The target is a VbhA family antitoxin protein from Micrococcaceae.

Target sequence: MSTLKNKSGLTEAEVQSAVEFADAAQYLAGGCTSERARDLSREVLRGNMDADEAVEIRLAEILATGK

Starting binder: EKLILIFFFSFKGFFKLLKAIVNLKRIVRRAKSTSSSSSRKKYSREIRRAIKDVKKAFKEVIDEIEDDDDEELAKKLKRAEKVAIVHALDNNND

A model of the two together, with the target as the first chain:
């Protein structure tokens, strides 16, 4: 477990654990998560990006590209 | 994890949250299957409404869990709430 804390107060181990929890919830809803979504999620959990900002970024990408 | 599945069947709030996430994923999947960006952009309002429903459902579940004094689970769900919508937007079946 890393002793260094991100801007959010979470260690890298805590960030990884939260991503895995969110992946499990996604699985229950019938899907899987892309690495792009995981990248954005880690930045949010680190405190480097606002959660609403991450959503707007991904939504804009999806609407523009279909991916 | 299997523990999340057990919670969904044990609490009404979890069931409502699951339904909201499934609905969001369904609408996003439909938008992604649309071939032109102009046609996809017409889904924006419907997607944003579904996002709002997911946020509302998360608040209800977190409130239920805090009422049960399970602070550790509430912390995990608050962290998950921050990122669950981004994860739900990526309906990758690969």

The structures and effects described here all come from a predictive model rather than from measurement, and real binding may differ.

The first step is Val86→Ile in the binder's fourth helix, where valine nestles among the target's Ala37, Leu40, Ala54 and Val55. Predicted binding is unchanged. Isoleucine keeps Leu40 and Ala54 but lets go of the other two, so the extra carbon seems to fit without adding anything. The starting design remains the current lead.

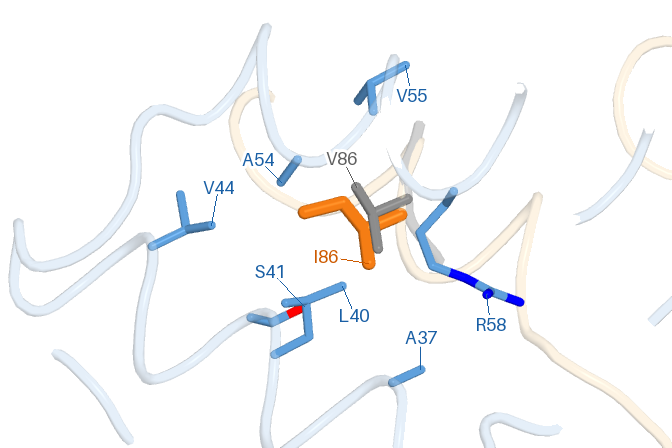
Val86→Ile near the target's Ala37, Leu40, Ala54 and Val55, with the old side chain gray, the new one orange and target residues blue. The close-ups each come from a single predicted structure, whose polar contacts are dashed; the discussion ignores those that don't recur across predictions.

Next come Glu1→Asp, Arg40→Lys and Lys82→Gln. The binder's Glu1 has no lasting contact and Lys82 only grazes the target, while Arg40, in the third helix, hydrogen-bonds to the target backbone at Ile62, Leu63 and Ala64. Predicted affinity holds level, and the mutations are dropped. Lysine bonds only to Leu63, and the other two new residues remain peripheral. Arginine's full network may therefore be dispensable.

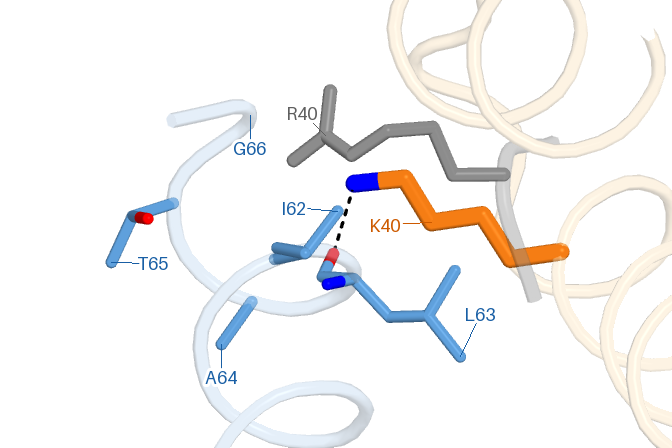
Arg40→Lys beside the target's Ile62 through Gly66.

Phe8→Trp, Val28→Phe and Ala80→Met are tried together. Phe8, in the binder's first helix, rests against the target's Leu28; Val28, in the second, brushes Ile62; and Ala80, in the fourth, sits against Phe21. The combination is computed to be strongly unfavorable and is discarded. The model cannot place this binder with confidence, so there are no reliable contacts to read. All three side chains grow, which suggests crowding, though none can be singled out.

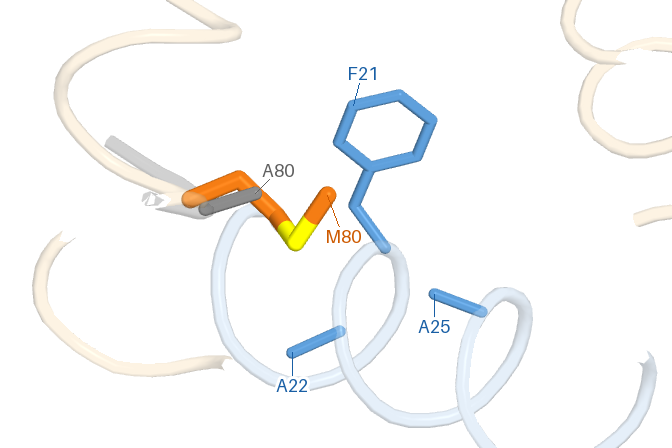
Ala80→Met with the target's Phe21, Ala22 and Ala25.

The next step combines Val22→Ala, Lys25→Ile and Arg79→Ile. The binder's Val22 and Lys25 both touch the target's Ala29, with Lys25 also hydrogen-bonding to Gln26, and Arg79 lies against Ala18. Predicted affinity barely moves, so the current lead stays. Ala22 of the binder still reaches the target's Ala29, Ile25 gives up the hydrogen bond, and Ile79 meets the target's Leu10. Small losses and gains may cancel.

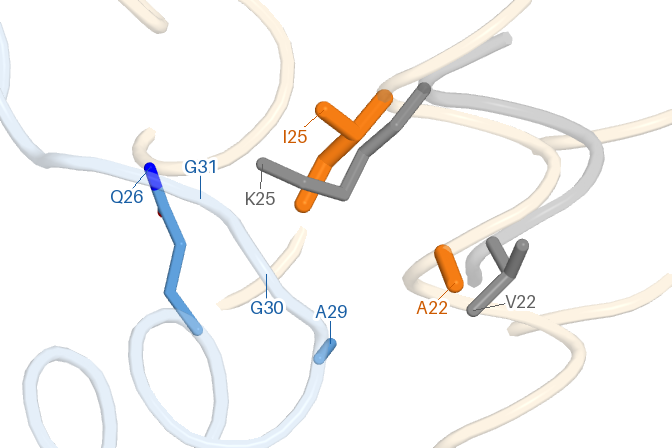
Lys25→Ile and Val22→Ala near the target's Gln26, Ala29, Gly30 and Gly31.

Lys32→Glu reverses a charge in the second helix, where lysine touches the target's Ile62 and sits near the equally positive Arg58. The variant is predicted to bind more weakly and is set aside. Glutamate keeps the Ile62 contact but forms no salt bridge with Arg58, while the binder's Ser37 and Arg40 lose contacts with the target's Ala64 and Ile62. Removing an apparent repulsion may not pay if nothing attractive replaces it.

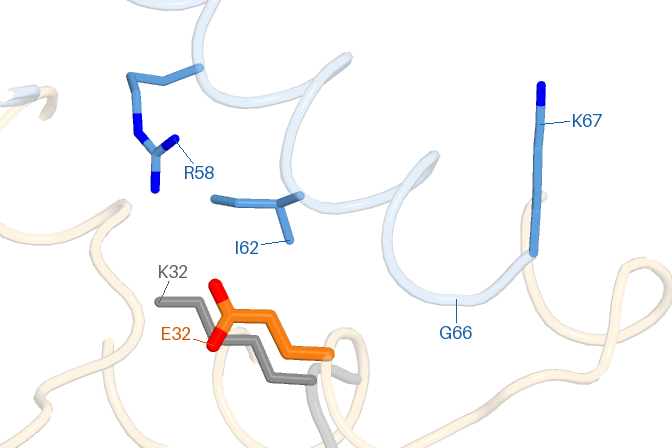
Lys32→Glu with the target's Arg58, Ile62, Gly66 and Lys67.

Glu1→Ser, Lys25→Arg and Ala88→Ser follow. Glu1 is free of the target, Lys25 contacts the target's Gln26 and Ala29, and Ala88, in the fourth helix, just skims Gln26. Predicted affinity rises, making this the current lead. Arg25 hydrogen-bonds to the backbone of the target's Ala29, Ser88 bonds to Gln26, and Ser1 stays unengaged. Arginine's reach and serine's small hydroxyl plausibly suit this polar patch, but the credit cannot be divided.

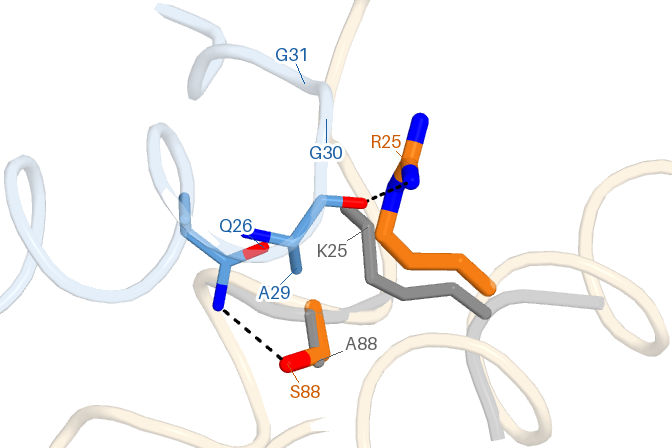
Lys25→Arg and Ala88→Ser around the target's Gln26, Ala29, Gly30 and Gly31.

Leu89→Ile alters a fourth-helix residue that lies along the target's Val55, Arg58 and Leu59. Computed binding stays about the same, and leucine is kept. Isoleucine holds all three contacts and adds Ile62, so this largely hydrophobic surface appears to accept either shape.

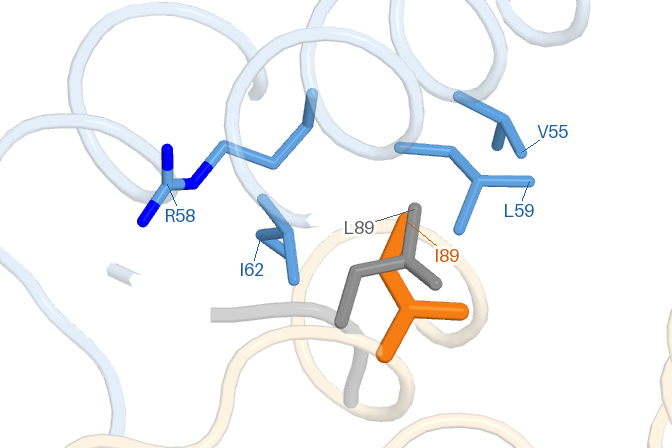
Leu89→Ile against the target's Val55, Arg58, Leu59 and Ile62.

Another step brings Leu18→Phe, Val83→Ser and Asn92→His. Leu18, in the second helix, touches the target's Leu28 and Ala29; Val83, in the fourth, covers Ser41, Val44 and Leu45; and Asn92, in the tail, makes a backbone-to-backbone hydrogen bond with Cys32. The set is expected to reduce affinity and is not kept. Phe18 and His92 preserve the old contacts, but Ser83 retains only the target's Ser41. A small polar group leaving two hydrophobic residues uncovered is the likeliest cause, although it is not tested alone.

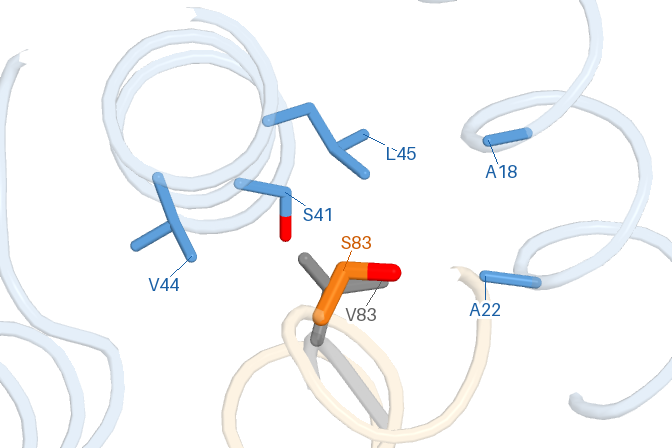
Val83→Ser near the target's Ser41, Val44 and Leu45.

Arg48→Gln replaces a third-helix residue that forms a salt bridge with the target's Glu56 and leans on Leu59. There is no real change in predicted binding, and arginine stays. Glutamine loses Leu59 but hydrogen-bonds to Glu56, suggesting that a neutral partner can stand in for the charged one.

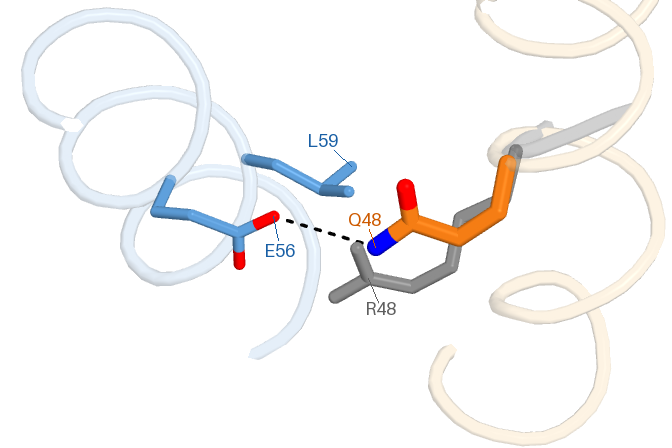
Arg48→Gln with the target's Glu56 and Leu59.

Ala84→Gln lengthens a fourth-helix side chain that only just reaches the target's Gln26. This mutation is computed to be favorable and joins the current lead. Glutamine lies against the target's Ala22 and hydrogen-bonds to its backbone, while the binder's nearby His87 gains contact with Asp23 and Arg38. The longer side chain probably spans a gap that alanine left open, with a polar tip suited to the backbone there.

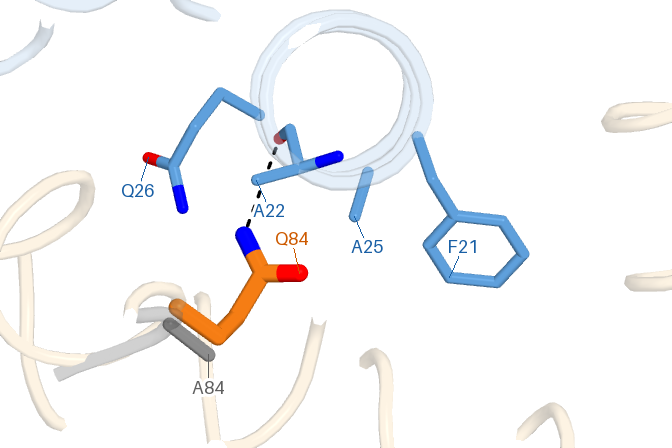
Ala84→Gln beside the target's Phe21, Ala22, Ala25 and Gln26.

In the binder's tail, Asn92→Pro changes the residue that pairs with the backbone of the target's Cys32 and touches Ser34. Predicted binding is improved, and the proline is carried forward. It gives up the hydrogen bond and settles against the target's Cys32 and Thr33, while the binder's Arg25 now bonds to the Cys32 backbone. The ring may stiffen the tail, with arginine making up for the lost bond.

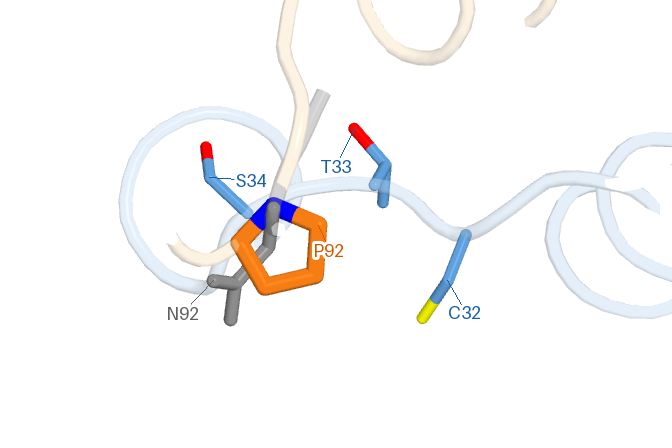
Asn92→Pro at the target's Cys32, Thr33 and Ser34.

Phe8→Leu shrinks a first-helix residue that now spans the target's Phe21 and Leu28. Predicted affinity is essentially the same, so phenylalanine remains. Leucine keeps only Phe21, which the binder's Leu5 also comes to touch. An aromatic ring seems optional here.

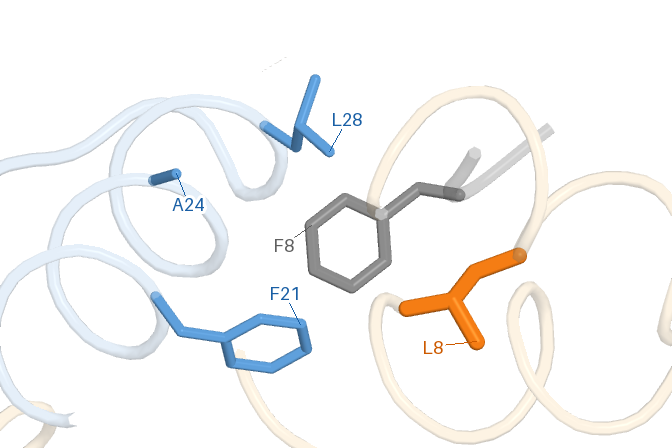
Phe8→Leu with the target's Phe21, Ala24 and Leu28.

Arg40→Asn, Arg48→Ala and Ile85→Val arrive together. Arg40 grips the target from Ile62 to Gly66, Arg48 engages Glu56 and Leu59, and Ile85, in the fourth helix, touches Val55. Predicted affinity falls, and the current lead stands. Val85 still meets the target's Val55, but neither Asn40 nor Ala48 holds any contact. Both are probably too short to reach, though their separate costs are unknown.

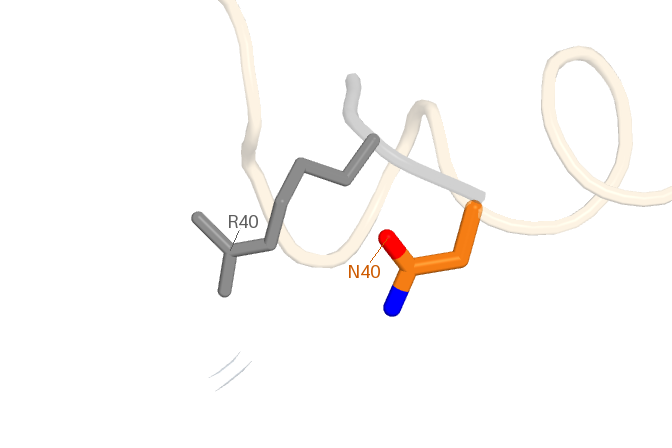
Arg40→Asn, with the old binder laid onto the new pose and no target residue close enough to draw.

Lys76→Ser changes a fourth-helix residue that touched the target's Phe21 in the starting design but has no persistent partner in the current lead. The mutation is computed to be unfavorable and is dropped. Serine makes no contact either. The binder's Val86 shifts, but it does so in neutral steps too, so the contacts leave this result unexplained. Serine's weaker preference for helices is one possibility.

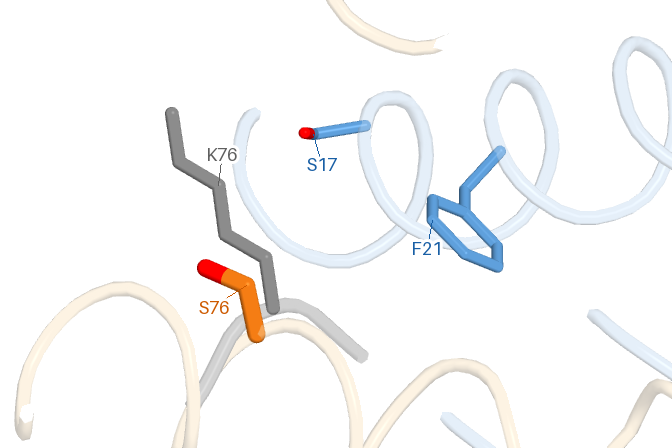
Lys76→Ser near the target's Ser17 and Phe21.

With Lys82→Arg, the residue in question makes only glancing contact with the target's Val44 and Ala51. Predicted binding neither gains nor loses, and lysine is retained. Arginine hydrogen-bonds to the Val44 backbone, but the binder's Val86 slips away from the target's Ala37, Ala54 and Val55, perhaps offsetting the new bond.

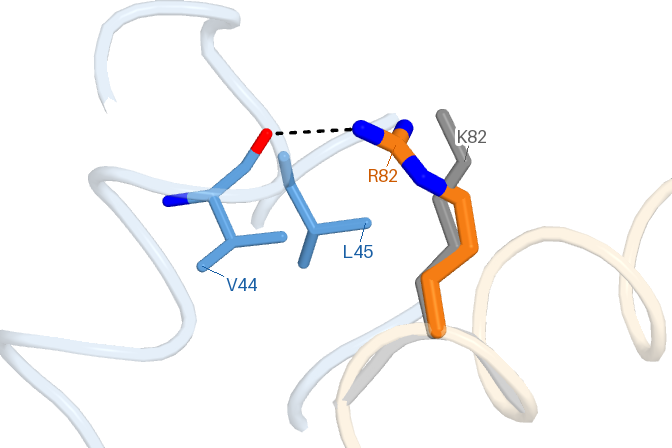
Lys82→Arg beside the target's Val44 and Leu45.

Phe14→Tyr adds a hydroxyl to a second-helix ring that rests on the target's Leu28. The variant is predicted to bind about as well and is not adopted. Tyrosine only brushes the target's Ala25 and Leu28 and finds no hydrogen-bond partner there, which may be why it adds nothing.

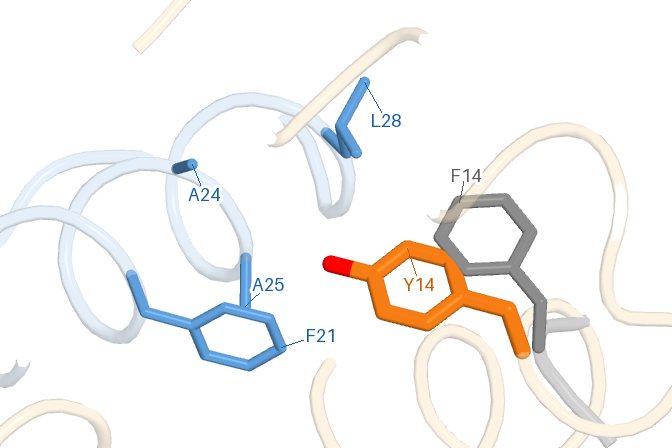
Phe14→Tyr with the target's Phe21, Ala24, Ala25 and Leu28.

Arg48→Tyr, Lys55→Arg and Asn91→Leu form the next step. In the third helix, Arg48 and Lys55 make salt bridges with the target's Glu56 and Asp52, while Asn91, in the tail, skims Cys32 through Ser34. Predicted binding is reduced, so none is kept. Tyr48 hydrogen-bonds to the target's Glu56, Arg55 keeps its salt bridge, and Leu91 turns to Ile62. The binder's Arg25 also trades its bonds to Gln26 and Cys32 for one to Ala29. A rearranged tail could be responsible, but no mutation is isolated.

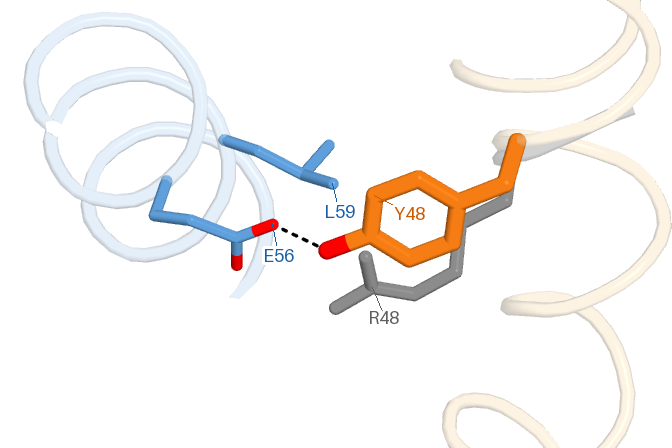
Arg48→Tyr with the target's Glu56 and Leu59.

Arg48→Gly removes the side chain that engages the target's Glu56 and Leu59. This is expected to reduce affinity, and arginine is kept. Glycine touches nothing on the target and tends to destabilize helices. Since glutamine was tolerated, the cost probably comes from losing the Glu56 partner or loosening the helix, rather than from losing the charge.

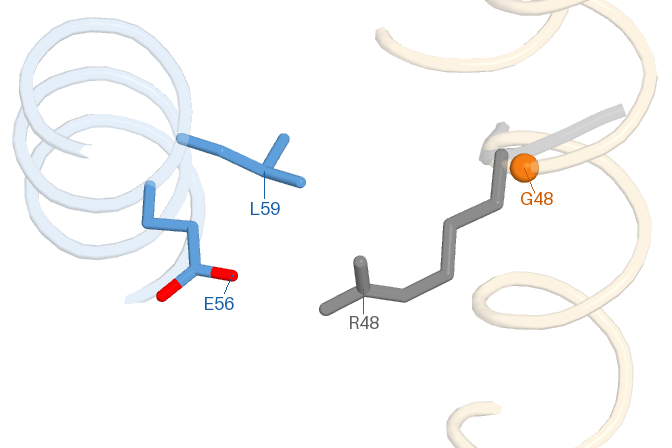
Arg48→Gly near the target's Glu56 and Leu59.

The best design overall carries Glu1→Ser, Lys25→Arg, Ala84→Gln, Ala88→Ser and Asn92→Pro. It is predicted to bind far more tightly than the starting design, with a confidently modelled interface.

Final binder: SKLILIFFFSFKGFFKLLKAIVNLRRIVRRAKSTSSSSSRKKYSREIRRAIKDVKKAFKEVIDEIEDDDDEELAKKLKRAEKVQIVHSLDNPND

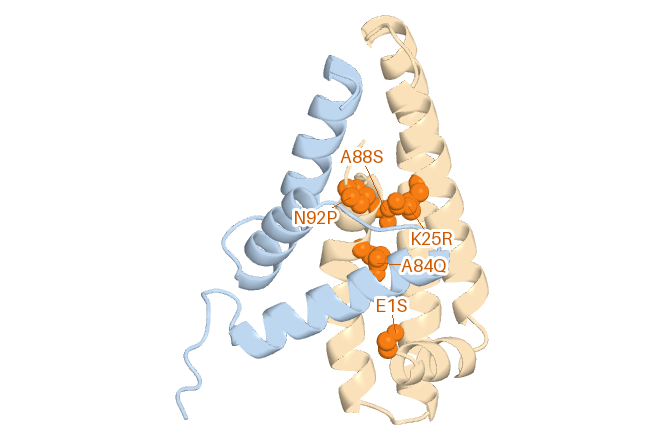
The final complex, with the target pale blue, the binder pale orange and side chains that differ from the start as orange spheres.

For this target, the predictions favor a fourth helix with a hydrophobic face. The binder's Leu77 and Ala80 meet the target's Phe21, Val83 covers Val44 and Leu45, and Ile85 and Val86 meet Val55. Leu5, Phe8, Phe14, Leu18, Ile21 and Val22, from the first two helices, cover the target's Leu28 and Ala29. Conservative swaps at binder positions 8, 14, 86 and 89 make little computed difference.

The predicted gains come around the target's Ala22 to Ser34. There the model favors glutamine at binder position 84, proline at 92 and, as tested together, arginine at 25 with serine at 88. These surround the binder's His87, which bonds to the target's Asp23, Thr33 and Ser41, and Asp90, which pairs with Arg58. Neither of those two was varied. On the third helix, long polar side chains are preferred: arginine or lysine at 40 for the target backbone around Leu63, and arginine or glutamine at 48 for Glu56, alongside Lys55 facing Asp52.

The predictions argue against glutamate at binder position 32, glycine at 48 and serine at 76. With less certainty, because the mutations came in groups, they also disfavor serine at 83, shortening 40 and 48 together, the trio of Tyr48, Arg55 and Leu91, and above all enlarging 8, 28 and 80 at once.